Nanobody variants against a dinitrogenase iron-molybdenum cofactor biosynthesis domain protein

The starting design is a 123-residue nanobody that sits mainly on loops of its target, a dinitrogenase iron-molybdenum cofactor biosynthesis domain-containing protein from Desulfovibrionales.

Target sequence: MERRVLITVAKDEIAPRFDLTTEALLLTISDGGEIVLRKSFLLAYASGDELCDLALSRDIGTIVCGGIEDEYYHYLRWKRIDVIDSVMGPVERVVSRLTEGALKAGDILYDRAMETT

Starting nanobody: EVQLVESGGGLVQAGGSLRLFCAASGFTFSGYQDSWLRQAPGKRREWVAYIPENGRTSYADSVKDRFTISRDNAKNTVSLQMNSLKPEDTAIYFCARIAFNVVGGSVSQKVYWGQGTQVTVSS

The predicted pose of the binder on its target:
Amino acid sequence: MERRVLITVAKDEIAPRFDLTTEALLLTISDGGEIVLRKSFLLAYASGDELCDLALSRDIGTIVCGGIEDEYYHYLRWKRIDVIDSVMGPVERVVSRLTEGALKAGDILYDRAMETT
Amino acid sequence: EVQLVESGGGLVQAGGSLRLFCAASGFTFSGYQDSWLRQAPGKRREWVAYIPENGRTSYADSVKDRFTISRDNAKNTVSLQMNSLKPEDTAIYFCARIAFNVVGGSVSQKVYWGQGTQVTVSS
């Protein structure tokens, strides 16, 4: 069974807050871990409500995000959508961990070495 | 200069408690998302707890109900209260901060790490 995942992004990184997100990345991942669809969605403005609506309308099974308010978290869980929250890092590292089945809530995928930019 | 400095580590007997502090200085960003992580010798770095700028705190399953993360914005500190400590909690504990700015709907961010503080739990 293919998995449909929505990732909240800010440029090339996971957005720090679910409700400050204007860009979402949709992935459809095969049972074998191959990405069979990768599509970006742009919102006119940051909206947690619009992200929840997008997830429902696109039959998303899992959301990957940074910080998320309790009411959005519980709403998504009530709708049977898994939430891998508190994730931080470059999108491509997050995608890699996700396709390997190794992504966990709270993952920080930056190197510990000093950030210089 | 932007800095995160951990403190409060030490030696404690199993079943005991410690409180870690992460002092933040020099930050001039719109918001912060803060985490505690730990690394035991020979093991990969493990996430412990997360406190977002706004929203739910969260914890690794291994520390849930024993550890509490909190933030005091007036003192620019993030704390980790650790109760019912076990020998497997022995590690170097790090705080990490995602500092972000929101300008005209655009979000930019940088990650900062502390140097770590040692926690040793004796059996």
């Amino acid at each position: 069974m293919e998995r449909r995942v929505l990732i909240t992004v800010a440029k090339d990184e996971i957005a720090p807050r679910f409700d400050l997100t204007t860009e979402a990345l949709l992935l459809t991942i095969s049972d074998g871990g191959e990405i069979v669809l990768r599509k970006s969605f742009l919102l006119a403005y940051a909206s947690g409500d619009e992200l929840c609506d997008l997830a429902l309308s696109r039959d998303i099974g899992t959301i990957v995000c940074g910080g998320i308010e309790d009411e959005y978290y519980h709403y998504l869980r009530w709708k049977r959508i898994d939430v891998i929250d508190s994730v931080m890092g470059p999108v491509e590292r997050v995608v890699s961990r996700l396709t390997e089945g190794a992504l966990k809530a709270g993952d920080i995928l930056y190197d510990r070495a000093m950030e210089t930019t | 200069e932007v800095q995160l400095v951990e403190s409060g580590g030490g030696l404690v007997q199993a079943g005991g408690s410690l409180r870690l502090f992460c002092a933040a200085s020099g930050f001039t960003f719109s918001g912060y998302q803060d985490s505690w992580l730990r690394q035991a010798p020979g093991k990969r770095r493990e996430w412990v707890a997360y406190i977002p700028e706004n929203g739910r705190t969260s914890y690794a399953d291994s520390v849930k109900d024993r550890f509490t993360i909190s933030r005091d914005n007036a003192k620019n500190t993030v704390s980790l209260q650790m109760n019912s400590l076990k020998p497997e909690d022995t590690a170097i504990y790090f705080c990490a901060r995602i500092a972000f700015n929101v300008v005209g709907g655009s979000v930019s961010q940088k990650v900062y790490w502390g140097q770590g503080t040692q926690v040793t739990v004796s059996s």

Numbering is sequential along each chain, not by an antibody scheme, and residues belong to the binder unless marked as the target's. CDR1 and CDR3 meet around target Pro16, CDR2 faces a charged area that includes target Arg17, Glu69, Asp70 and Asp85, and the framework lies along the target's stretch from Ala105 to Arg112.

Structures and outcomes are computed, not measured: each effect comes from comparing how predicted interfaces score. Every trial starts from, and is judged against, the best design so far, called the parent sequence.

Q: Asn54 rests on target Arg17 and hydrogen-bonds to target Glu69, while Val107 touches target Ala10 and Pro16. What happens with serine in place of Asn54 and isoleucine in place of Val107?

A: Computed binding goes up, and both mutations are kept. Ser54 retains only the hydrogen bond, Ile107 additionally reaches target Leu20, and Trp113 gains contact with target Tyr110. Isoleucine may cover the hydrophobic patch more fully, but the trial cannot separate the two mutations.

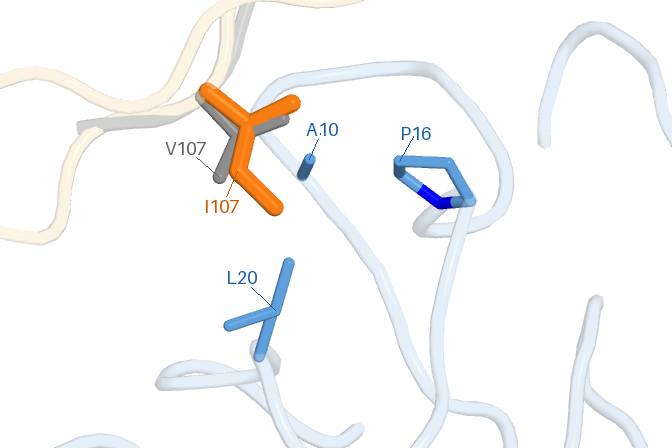
Isoleucine (orange) in place of Val107 (gray), with target Ala10, Pro16 and Leu20 (blue). These views use one predicted model apiece and draw its polar contacts as dashes; the text goes by what most predictions agree on, which may be fewer bonds.

Q: Tyr50 hydrogen-bonds to the backbone of target Gly67 and lies against target Gly67, Ser86 and Met88. How does leucine in place of Tyr50 fare?

A: It is predicted to be strongly deleterious, so the parent sequence stays. The variant cannot be placed reliably on the target. Leucine has neither the flat ring nor the hydroxyl, which probably costs both packing and the hydrogen bond.

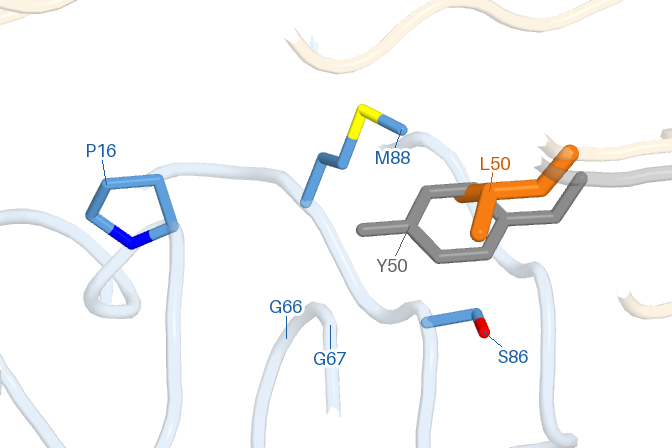
Leucine in place of Tyr50, with target Gly67, Ser86 and Met88.

Q: Ser54 hydrogen-bonds to target Glu69. What is the effect of aspartate in place of Ser54?

A: Predicted affinity is lower, and serine stays. Asp54 brings a negative charge close to target Glu69, and repulsion with no compensating salt bridge is the likely cause.

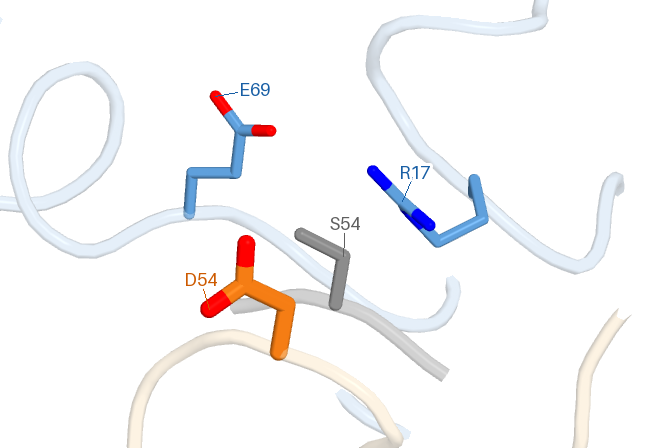
Aspartate in place of Ser54, with target Arg17 and Glu69.

Q: Tyr50 contacts target Gly67, Ser86 and Met88. Arg56 makes a backbone hydrogen bond with target Ile68, lies against target Ile68 and Tyr73, and forms salt bridges with target Asp70 and Asp85. What follows from isoleucine in place of Tyr50 and glutamine in place of Arg56?

A: The variant is a far poorer predicted binder and is dropped. No dependable bound arrangement emerges. Losing the aromatic side chain, the positive charge or both could be responsible.

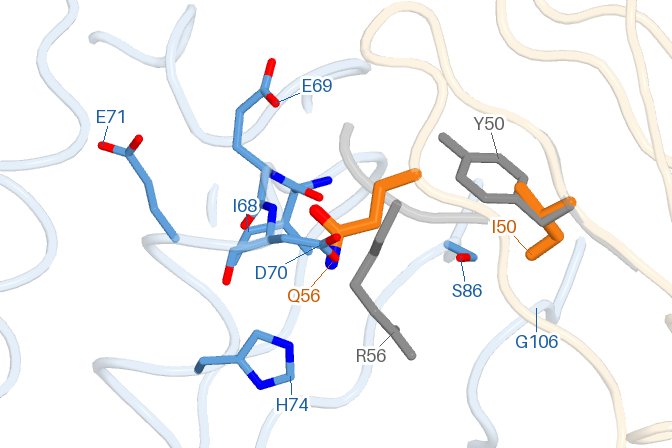
Isoleucine in place of Tyr50 and glutamine in place of Arg56, overlaid on the parent's pose, with target Ile68, Asp70 and Ser86.

Q: Tyr50 sits on target Gly67, Ser86 and Met88, while Gly55 only grazes target Ile68 and Glu69. How do histidine in place of Tyr50 and asparagine in place of Gly55 compare?

A: The pair is inferior by the score and is not kept. His50 touches and hydrogen-bonds to target Ser86 alone, and Asn55 finds no consistent partner. Arg56 gains contacts with target Asp70 and Tyr73 but loses its backbone bond to target Ile68, and Gln33 and Arg45 also lose contacts. The smaller ring or the loss of glycine's flexibility may reseat CDR2.

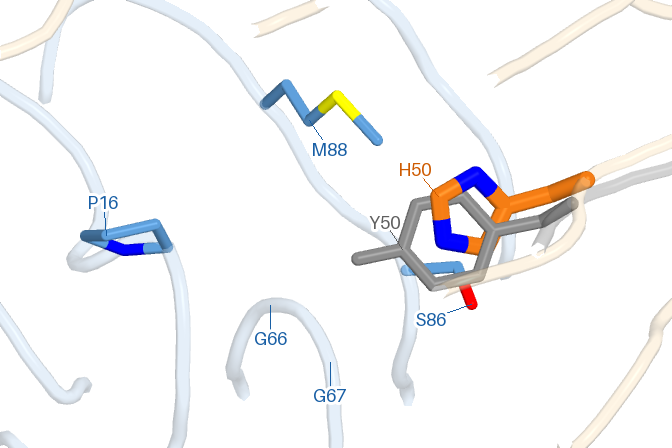
Histidine in place of Tyr50, with target Gly67, Ser86 and Met88.

Q: Gln33 touches target Pro16 and hydrogen-bonds to its backbone, while Ser58 hydrogen-bonds to target Ser86. What comes of serine in place of Gln33 and tyrosine in place of Ser58?

A: Computed binding goes down sharply, and the parent sequence stands. The variant's position on the target is uncertain. Serine may be too short to reach the backbone, or tyrosine too bulky for its site.

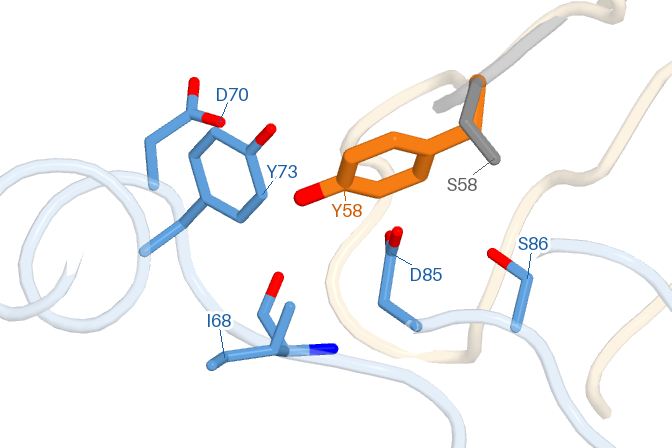
Tyrosine in place of Ser58, overlaid on the parent's pose, with target Tyr73, Asp85 and Ser86.

Q: Ile107 covers target Ala10, Pro16 and Leu20. What does methionine in place of Ile107 do?

A: It gives a poorer predicted binder, so isoleucine stays. Met107 touches the same residues, while Trp113 loses target Tyr110 and Arg56 gains packing against target Asp70. These contacts offer no clear explanation, though a stiffer, branched side chain may suit the patch.

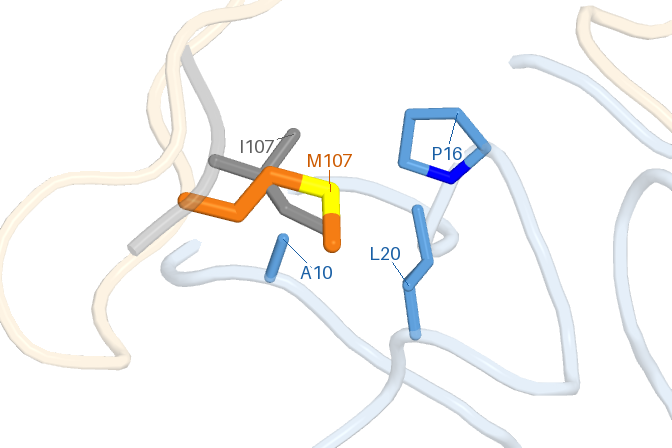
Methionine in place of Ile107, with target Ala10, Pro16 and Leu20.

Q: Ile98 lies against target Met88 and Tyr110. What about leucine in place of Ile98?

A: Predicted affinity is higher, and Leu98 joins the parent sequence. It keeps target Met88 and exchanges target Tyr110 for target Pro16. Trp113 trades target Tyr110 for target Asp111, and Gln33 loses its packing against target Pro16. Because the two side chains are isomers, the gain probably comes from shape.

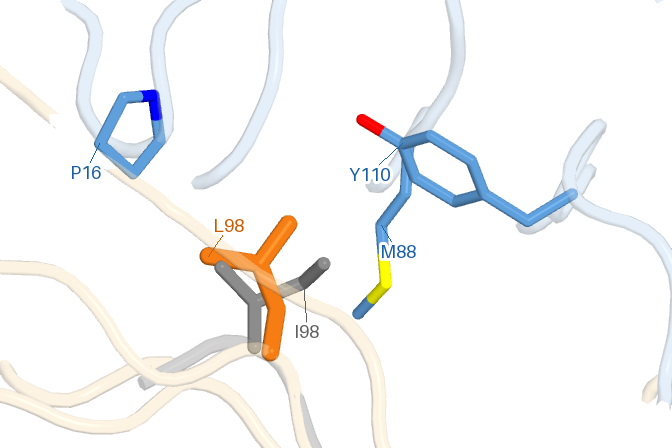
Leucine in place of Ile98, with target Pro16, Met88 and Tyr110.

Q: Arg56 contacts target Ile68 and Tyr73 and pairs its charge with target Asp70 and Asp85. What is the result of leucine in place of Arg56?

A: The mutation is predicted to be highly deleterious and is discarded. Leu56 keeps the backbone bond to target Ile68, adds one to target Asp70, and touches target Asp70 and Tyr73, but the salt bridges vanish. Packing apparently cannot replace a positive charge at this acidic site.

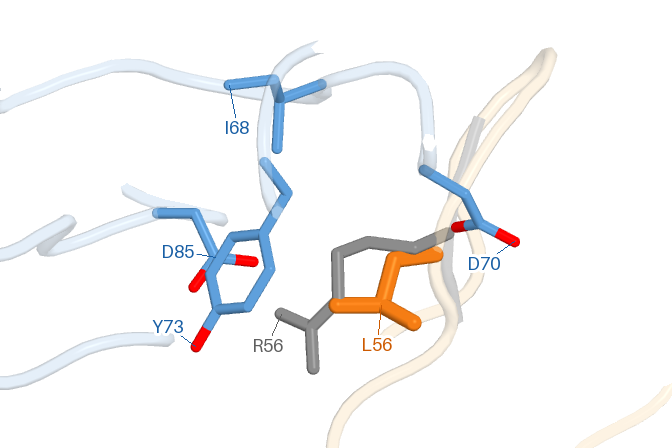
Leucine in place of Arg56, with target Ile68, Asp70, Tyr73 and Asp85.

Q: In this comparison, Ser54 makes only light contact with target Arg17 and Glu69. How does glutamate in place of Ser54 fare?

A: It is predicted to be neutral, and serine is retained. Glu54 lies against target Arg17 and forms a salt bridge with it, but also sits near target Glu69. Attraction and repulsion may roughly cancel, whereas the shorter aspartate makes no such bridge.

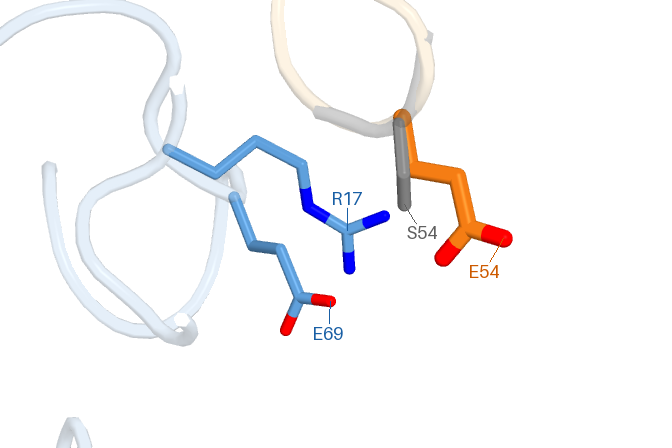
Glutamate in place of Ser54, with target Arg17 and Glu69.

Q: Ser58 hydrogen-bonds to target Ser86. What happens with asparagine in place of Ser58?

A: The variant is superior by the score and becomes the parent sequence. Asn58 bonds to target Asp85 instead, while Trp113 loses a hydrogen bond to the backbone of target Asp111. The longer amide side chain may find a better partner in the charged carboxylate.

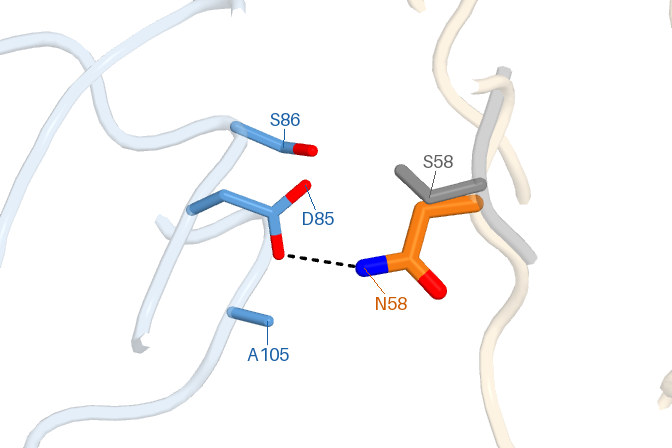
Asparagine in place of Ser58, with target Asp85, Ser86 and Ala105.

Q: Glu53 forms a salt bridge with target Arg17, and Phe100 rests on target Pro16 and Leu20. What follows from aspartate in place of Glu53 and tyrosine in place of Phe100?

A: Together they are predicted to be beneficial, and both carry forward. Each new residue keeps its predecessor's partners, so the contacts do not explain the gain, and neither mutation can be credited alone.

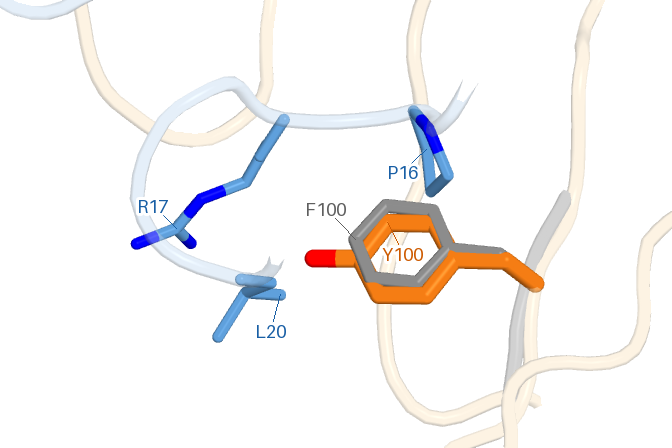
Tyrosine in place of Phe100, with target Pro16, Arg17 and Leu20.

Q: Tyr50 contacts target Gly67, Ser86 and Met88, while Arg56 now engages target Ile68, Tyr73 and Asp85. What is the effect of methionine in place of Tyr50 and isoleucine in place of Arg56?

A: Predicted affinity is much lower, and neither is kept. Met50 touches only target Ser86, and Ile56 only target Asp70. The lost hydrogen bonds, salt bridge and packing plausibly account for the drop, in unknown shares.

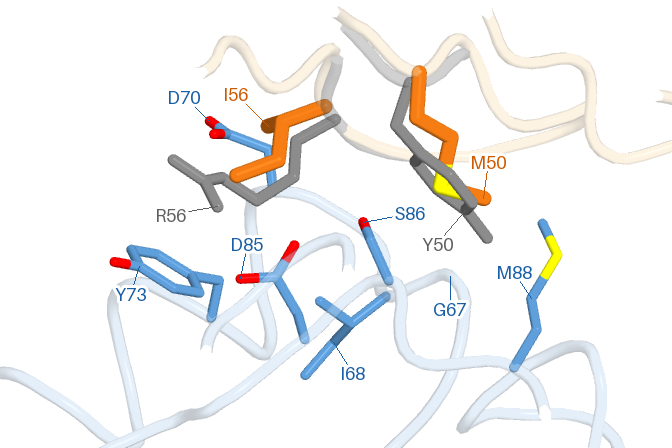
Methionine in place of Tyr50 and isoleucine in place of Arg56, with target Gly67, Ile68, Asp70, Asp85 and Ser86.

Q: Tyr50 lies against target Gly67, Ser86 and Met88, and Ser54 hydrogen-bonds to target Glu69. How do leucine in place of Tyr50 and asparagine in place of Ser54 compare?

A: Computed binding goes down steeply, leaving the parent sequence unchanged. Leu50 reaches only target Ser86, Asn54 rests on target Arg17 without the bond to target Glu69, and Arg56 loses packing against target Ile68. Tyr100 picks up target Arg17. Leucine is the likelier cause, since alone it is also predicted to be strongly deleterious.

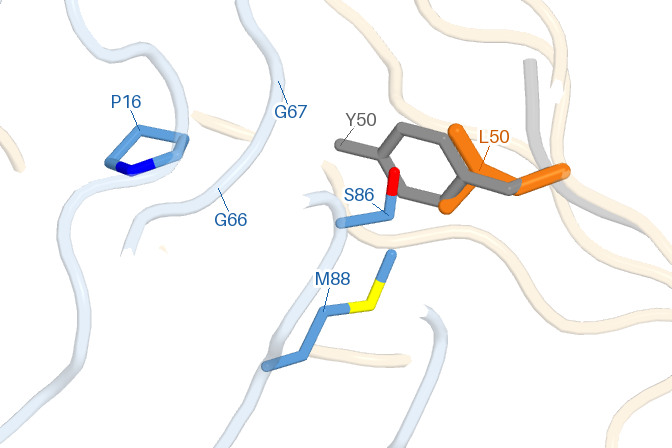
Leucine in place of Tyr50, with target Pro16, Gly67, Ser86 and Met88.

Q: In the current parent sequence, Leu98 touches target Met88. What does tryptophan in place of Leu98 do?

A: The variant is far inferior by the score, so leucine stays. Trp98 contacts target Ile14, Ala15, Pro16, Gly66, Val87 and Met88, and Tyr100 gains target Arg17. The added contacts may reflect crowding by the large ring rather than a good fit.

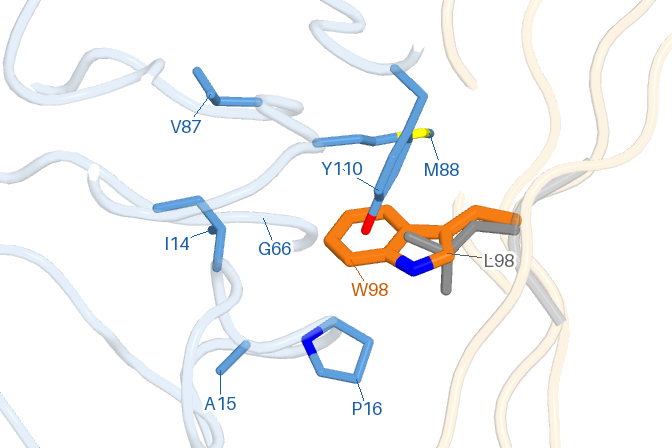
Tryptophan in place of Leu98, with target Ile14, Pro16, Gly66 and Met88.

Q: Val102 just brushes target Leu20. What comes of threonine in place of Val102?

A: Predicted affinity is essentially unchanged, and valine remains. Thr102 is similar in size and equally peripheral to target Leu20, which probably leaves little to gain or lose.

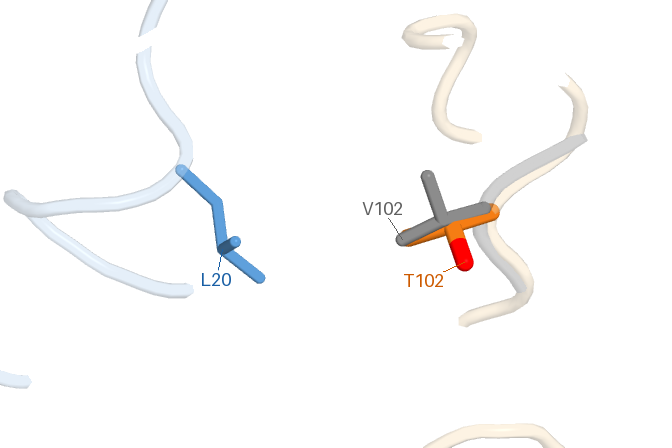
Threonine in place of Val102, with target Leu20.

The best design overall carries Asp53, Ser54, Asn58, Leu98, Tyr100 and Ile107. It is a far better predicted binder than the start, and its interface is modelled with confidence.

Final nanobody: EVQLVESGGGLVQAGGSLRLFCAASGFTFSGYQDSWLRQAPGKRREWVAYIPDSGRTNYADSVKDRFTISRDNAKNTVSLQMNSLKPEDTAIYFCARLAYNVVGGSISQKVYWGQGTQVTVSS

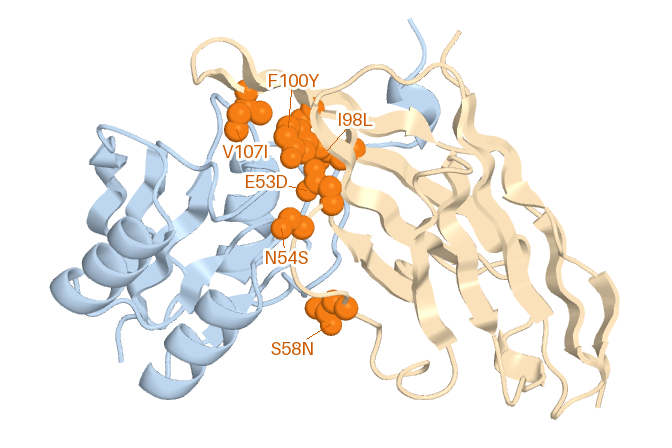
The final complex, with the target pale blue, the binder pale orange and side chains that differ from the start as orange spheres.

Against this target, the predictions favor a CDR2 anchored by Tyr50 and Arg56. Tyrosine supplies a ring and a hydrogen bond at target Gly67, and arginine supplies a positive charge beside target Asp85. Every variant that replaces either is a poorer predicted binder. Around them, the predictions favor asparagine at 58 facing target Asp85, and the best design has an acid at 53 facing target Arg17 and a small, neutral hydrogen-bond donor at 54 facing target Glu69.

In CDR3, the predictions favor hydrophobic side chains of fitting shape: leucine at 98 against target Met88, and isoleucine at 107 alongside an aromatic ring at 100 over target Pro16 and Leu20. Position 102 accepts valine or threonine. Gln33 and framework residues such as Arg45, Trp47 and Trp113 complete the modelled interface, though no trial isolates their contributions. The predictions disfavor aliphatic residues at 50, loss of charge at 56, an uncompensated acid at 54, methionine at 107 and the bulk of tryptophan at 98.